The target is a DUF4160 domain-containing protein from Alphaproteobacteria.

Target sequence: MPVIFRQDGFRFFFYSNEGSPLEPIHVHVRKGEGDAKFWLSPVGLAASDGFDARTLRQLEKIVQDRATFIERAWHEHFG

Starting minibinder sequence: HHLSRREARRIGFRIYQRIRNEVARRNPNASGRDIFKIAMHRFIVKYAEPLYRAAGLSDDEAKARKARQLDLLENGDHDAVKASF

Structure prediction before any mutation:
């Protein structure tokens, strides 16, 4: 539900009400039919569907470049 | 003629299961929850609206139902998403 930011037509967001405090920090990404999950610390692809390899590399770089912001938003959202 | 609601649900379930199996194969280390979220997203985005129109919903009704289902999924309301079909 909470979109953390948008970049290049991608939505970067957290799922609400997942109740998964045991998972490492992560972010979900969507654009059109494409879907991906990235871990943070360290940044790495967890799962994906509908994105090609070039797009996944682009997304990884965005997550790396924005990692501090995403981590801050995570702690604000999940505490 | 249009599909009955029951026929549309049966077809939808088969499509979802095919997607789920494919997503699981391509993401062997993903959790069952992640596989559900990814597969359900693809089903809703790619197949739900055409299936609703085949079942007799108008373009506006199908689009509205799709939007609601995506919102439920993004809020983590997995039981509500399943019940919405």

All structures and outcomes described here were computed, and none was measured in the laboratory.

The first mutant carried N27E, in a binder loop where Asn27 rested against the target's Ala47 and hydrogen-bonded to the backbone of Ser48. It was predicted to bind far worse than the starting design, which remained the current lead. No reliable bound arrangement emerged. A glutamate side chain is longer and cannot donate a hydrogen bond as asparagine does, so it probably suited this target strand poorly.

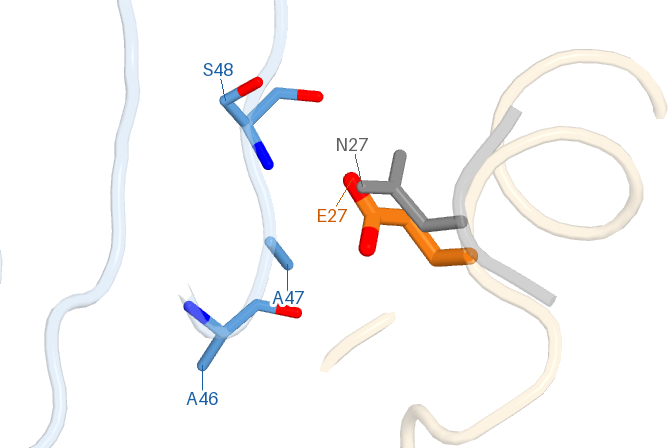
N27E overlaid on the earlier design's pose near target Ala46, Ala47 and Ser48, with the old side chain gray, the new one orange and target residues blue. These views use one predicted model apiece and draw its polar contacts as dashes; a bond that most other predictions lack is treated as absent in the text.

N27R was then paired with E74L. Besides Asn27 and its hold on that strand, this replaced Glu74 of binder helix 3, which formed salt bridges with target Arg11 and Arg30 and a backbone hydrogen bond with Met1. The mutant underperformed badly in silico and could not be placed with confidence. Losing Asn27 may again have mattered, although the effects of the two edits could not be separated.

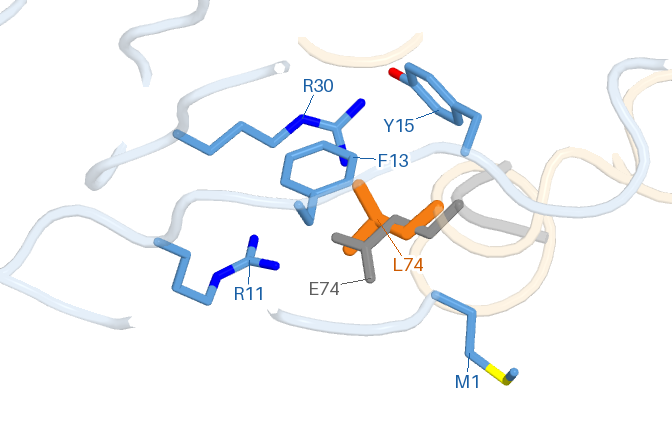
E74L overlaid on the earlier pose, near target Met1, Arg11 and Arg30.

The next mutant combined R42M with E74D, removing a salt bridge from Arg42 in binder helix 2 to target Asp49 and shortening the acid that reached target Arg11 and Arg30. Predicted binding fell sharply, and the complex had no dependable geometry. Methionine cannot pair with a negative charge, which offered one explanation, but the shorter acid could also have contributed.

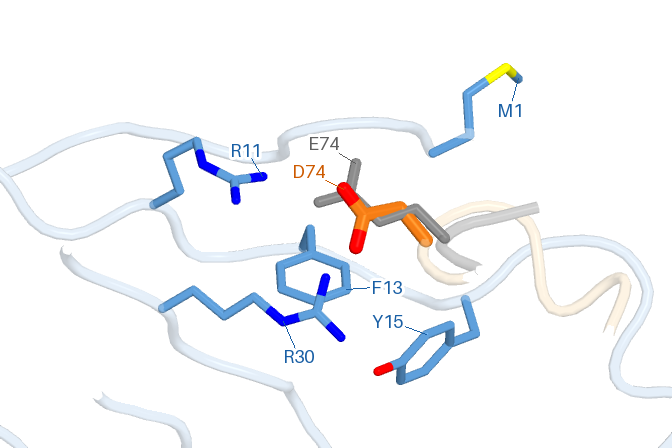
E74D overlaid on the earlier pose, beside target Met1, Arg11 and Arg30.

E74G, made alone, removed the side chain that bridged to target Arg11 and Arg30. This mutant performed about as well as the current lead in silico and was not kept. Gly74 made a backbone hydrogen bond with target Ser16, and binder Lys46 gained a salt bridge to Glu33, while the binder's His41 and Asn75 lost contact with target Glu33 and Met1, respectively. The salt bridges of Glu74 thus appeared dispensable, or at least replaceable.

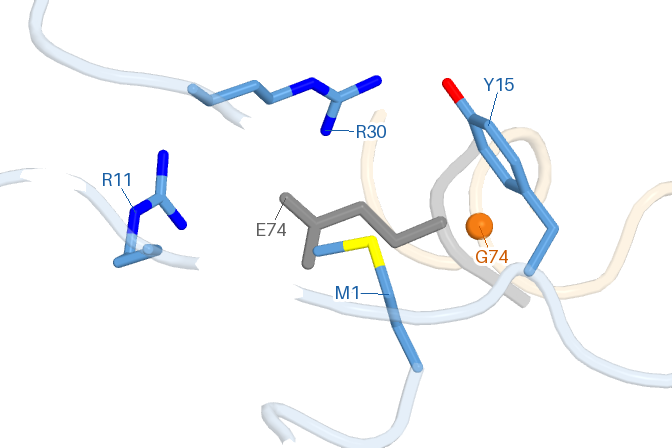
E74G with target Met1, Arg11, Tyr15 and Arg30.

K46Y put an aromatic ring in helix 2, where Lys46 lay against the target's Glu33. The mutant was predicted to bind much worse, and its position on the target was uncertain. A flexible, positive side chain probably suited this acidic loop residue better than a bulky, neutral ring did.

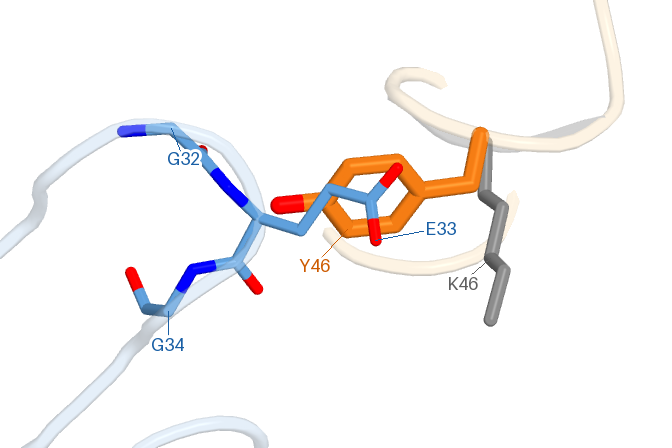
K46Y overlaid on the earlier pose, next to target Gly32, Glu33 and Gly34.

H41E and E74W came together. In helix 2, His41 had hydrogen-bonded to target Arg30 and nestled against Arg30, Glu33 and Asp35, while Glu74 paired with Arg11 and Arg30. The mutant fell far short of the current lead in silico, with no trustworthy set of contacts. Glu41 may have been repelled by the target's acids, and tryptophan may have been too large for its site.

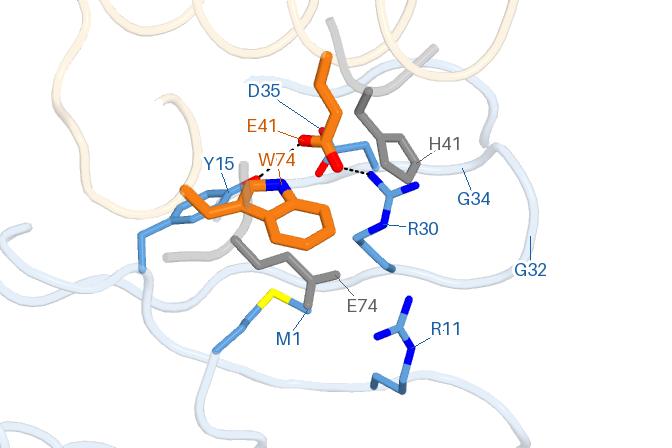
E74W and H41E among target Met1, Arg11, Arg30 and Asp35.

Another mutant joined H41F to N75D, changing the same histidine along with a helix 3 asparagine that leaned on target Met1. Predicted binding was essentially unchanged, and the current lead stayed. Phe41 covered target Arg30, Glu33 and Asp35 without the histidine's hydrogen bond, and Asp75 made a backbone hydrogen bond with target Asn17. This suggested that a ring's packing mattered more at position 41 than its hydrogen bond, though the edits might have offset each other.

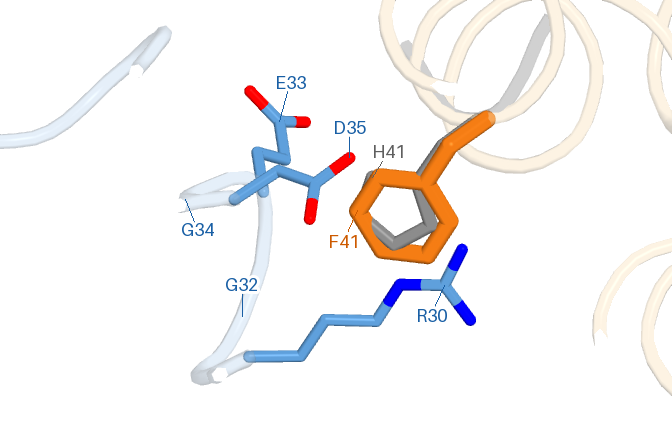
H41F against target Arg30, Glu33 and Asp35.

H41K was tried with D77Y, replacing the ring beside target Arg30 and a binder loop aspartate that only grazed target Asn17. The pair underperformed by a wide margin in silico and gave no convincing complex. Lysine would lose the flat ring and bring a positive charge near Arg30, a plausible cost, but the tyrosine's share was unknown.

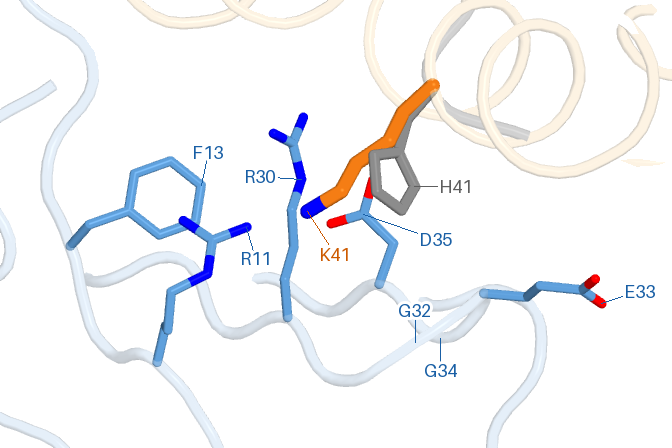
H41K overlaid on the earlier pose, near target Arg30, Glu33 and Asp35.

K46H and G76Y altered the lysine lying on target Glu33 and a binder loop glycine in faint contact with target Tyr15 and Asn17. This mutant was predicted to bind far worse, and its binding mode was unresolved. As with K46Y, a ring may have been a poor substitute for lysine, although replacing glycine could also have strained the loop.

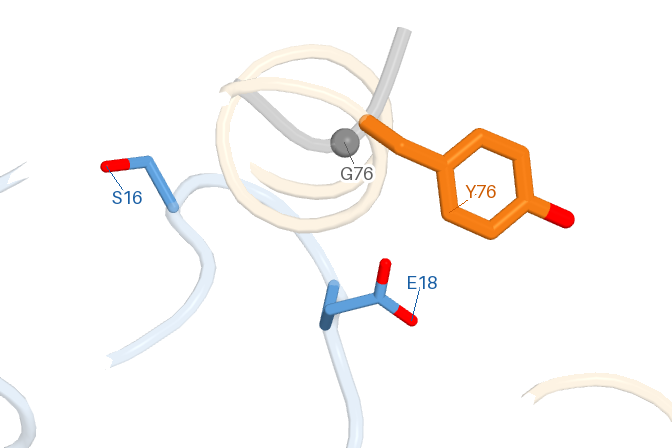
G76Y overlaid on the earlier pose, with target Ser16 and Glu18.

I38L moved a side-chain branch in helix 2, where Ile38 sat against the target's Ala47 and Asp49. The mutant strongly outperformed the starting design in silico and became the current lead. Leu38 kept those contacts and also reached target Asp35 and Ser48. Leucine is the same size as isoleucine but branches farther from the backbone, which probably let it fit these strands more closely. It also tends to favor a helix.

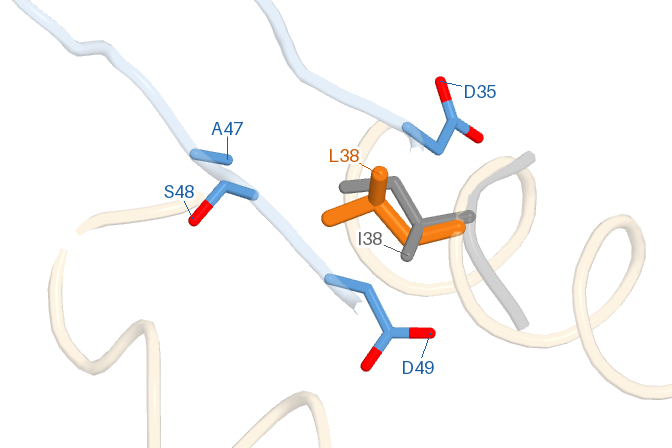
I38L with target Asp35, Ala47, Ser48 and Asp49.

On that background, H1Q and F43L changed the binder's first residue and a position in helix 2, neither of which touched the target consistently. The mutant was predicted to bind better, so both edits joined I38L in the current lead. Gln1 and Leu43 made no lasting target contacts either, so the contacts did not explain the gain.

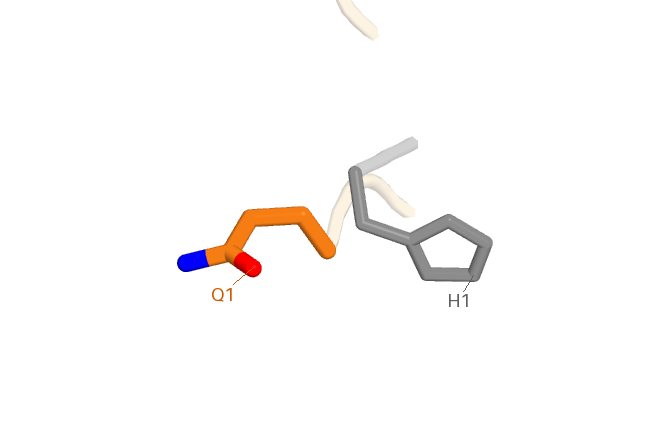
H1Q, with no target residue near enough to be drawn.

K37N was next combined with H41F. In helix 2, Lys37 had rested on target Tyr15 and formed a salt bridge with Glu18, while His41 lay over Arg30, Glu33 and Asp35. This mutant outperformed the current lead in silico and took its place. Asn37 stayed against Tyr15 without the salt bridge, and Phe41 covered the same residues as histidine. His41 had no hydrogen bond to Arg30 in this background, so a larger, nonpolar ring may have improved packing at little cost. Neither edit was tested alone, however, and H41F had made no clear difference alongside N75D.

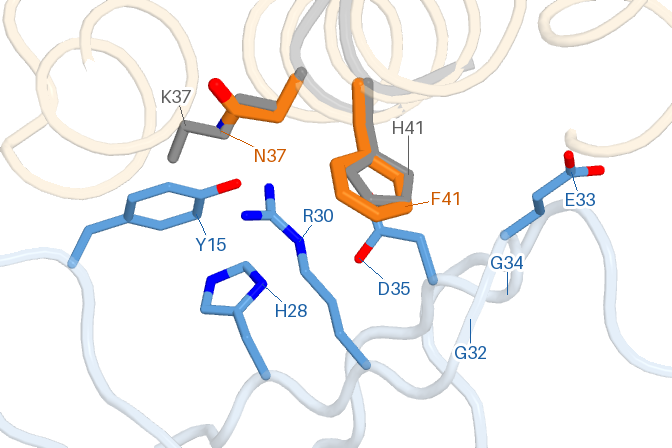
H41F and K37N with target Tyr15, Arg30, Glu33 and Asp35.

N75Q lengthened a helix 3 residue that by now only brushed the target's Met1, Ser16 and Asn17. The prediction was about level with the current lead, and the edit was not carried forward. Gln75 formed a backbone-to-backbone hydrogen bond with Asn17, as Asp75 had. Such a bond needs no particular side chain and apparently added little.

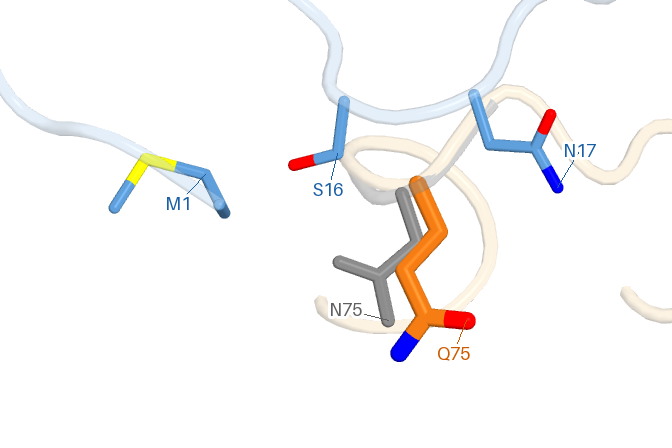
N75Q beside target Met1, Ser16 and Asn17.

S31N changed a binder loop serine that was just within reach of target Glu23. The mutant was predicted to bind about as well as the current lead, which was retained. Asn31 gained a hydrogen bond to Glu23, but a polar contact between loops may do little more than replace bonds to water.

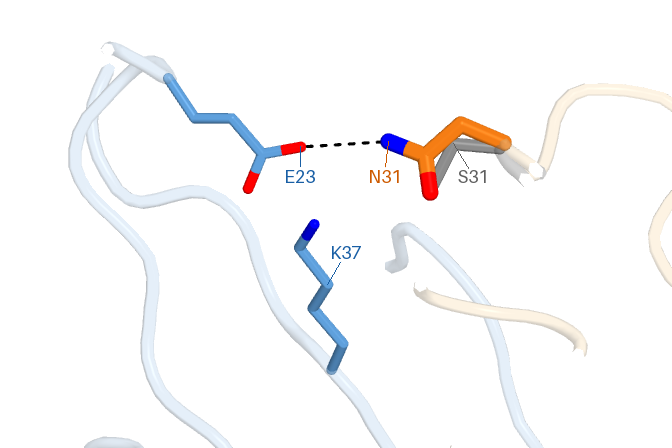
S31N near target Glu23 and Lys37.

L38Y and F41R replaced the leucine lying on target Asp35, Ala47, Ser48 and Asp49 and the ring covering Arg30, Glu33 and Asp35. Together they underperformed heavily in silico. Tyr38 kept the leucine's contacts and hydrogen-bonded to the backbone of target Lys37, while Arg41 formed a salt bridge with Asp35 but pressed against the like-charged Arg30. Elsewhere, binder Lys46 no longer rested on Glu33, and Glu74 lost its salt bridge to Arg11 and its packing against Arg30. Repulsion or added bulk probably disturbed the interface more than the new bonds helped it.

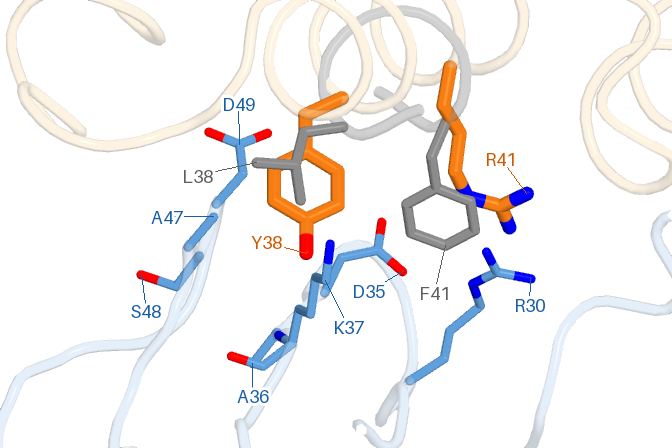
L38Y and F41R with target Arg30, Asp35, Lys37 and Ala47 to Asp49.

L73F and N75E edited helix 3, where Leu73 lightly touched target Tyr15 and Arg30, and Asn75 skimmed Met1, Ser16 and Asn17. The mutant was predicted to bind worse. Phe73 settled against Tyr15 and Glu75 made a backbone hydrogen bond with Asn17, but binder Glu74 stopped packing against Arg30. The larger ring or the extra charge may have nudged this part of the helix out of position.

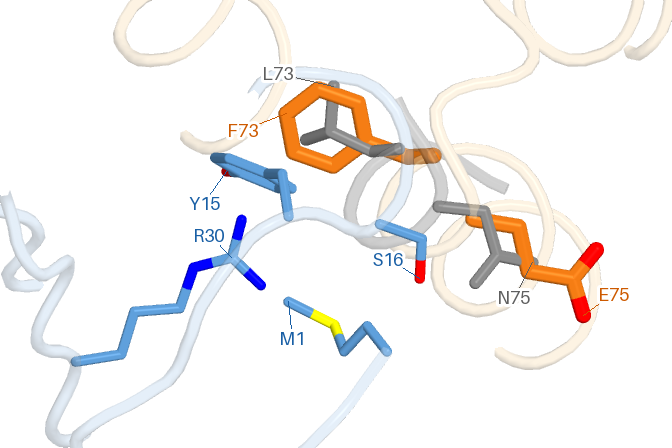
N75E and L73F near target Met1, Tyr15, Ser16 and Arg30.

R42L placed a hydrophobic side chain where Arg42 formed its salt bridge with target Asp49. Predicted binding dropped steeply. Leu42 made only glancing contact with target Glu33 and Asp49, and binder Leu38 lost its contact with Asp49. The binder's Arg26 paired with that aspartate instead, apparently without making up the loss. In line with the mutant containing R42M, this suggested that Arg42 both matched the charge and helped seat helix 2.

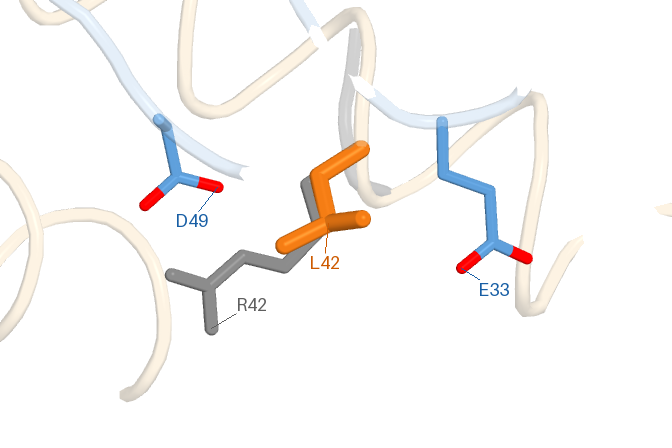
R42L with target Glu33 and Asp49.

The best design overall carried H1Q, K37N, I38L, H41F and F43L. It was predicted to bind far better than the starting design, and its interface was modelled with confidence.

Final minibinder sequence: QHLSRREARRIGFRIYQRIRNEVARRNPNASGRDIFNLAMFRLIVKYAEPLYRAAGLSDDEAKARKARQLDLLENGDHDAVKASF

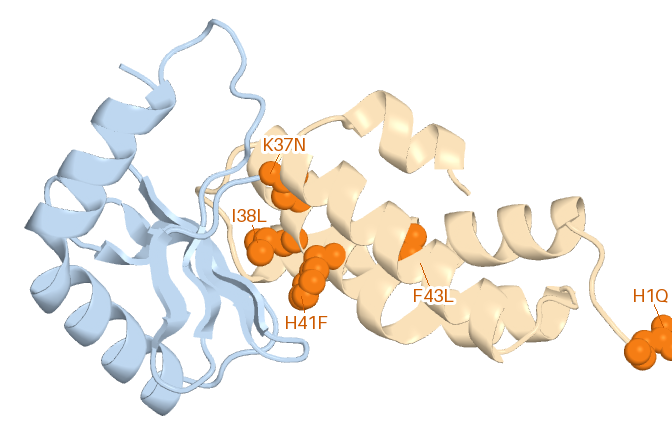
The whole final complex, with the target pale blue, the binder pale orange and side chains that differ from the start as orange spheres.

Against this target, the predictions favored a binder that laid helix 2 closely over the strand residues Arg30, Asp35 and Ala47 to Asp49. The clearest preferences, each shown by a single edit, were leucine at binder position 38 for packing, arginine at 42 opposite target Asp49, lysine at 46 beside target Glu33, and asparagine at 27 to bond with the backbone of target Ser48. Position 41 did best with a ring, either histidine or phenylalanine. The binder's Phe41 and Asn37 were favored only as a pair, as were Gln1 and Leu43. Its Asp34 and Val45 met target Lys37 and Glu33, respectively, but were never varied, while Glu74 bridged to target Arg11 and Arg30 yet could give way to glycine.

The predictions argued against hydrophobic replacements for binder Arg42, rings in place of Lys46, and long, charged replacements for Asn27. Charged residues at 41 also fared badly, though always alongside a second edit. New hydrogen bonds at the margins, from positions 31 and 75, brought no predicted gain. The favored design kept its charge pairs with target Asp49 and Glu33 and fitted nonpolar side chains snugly beside them.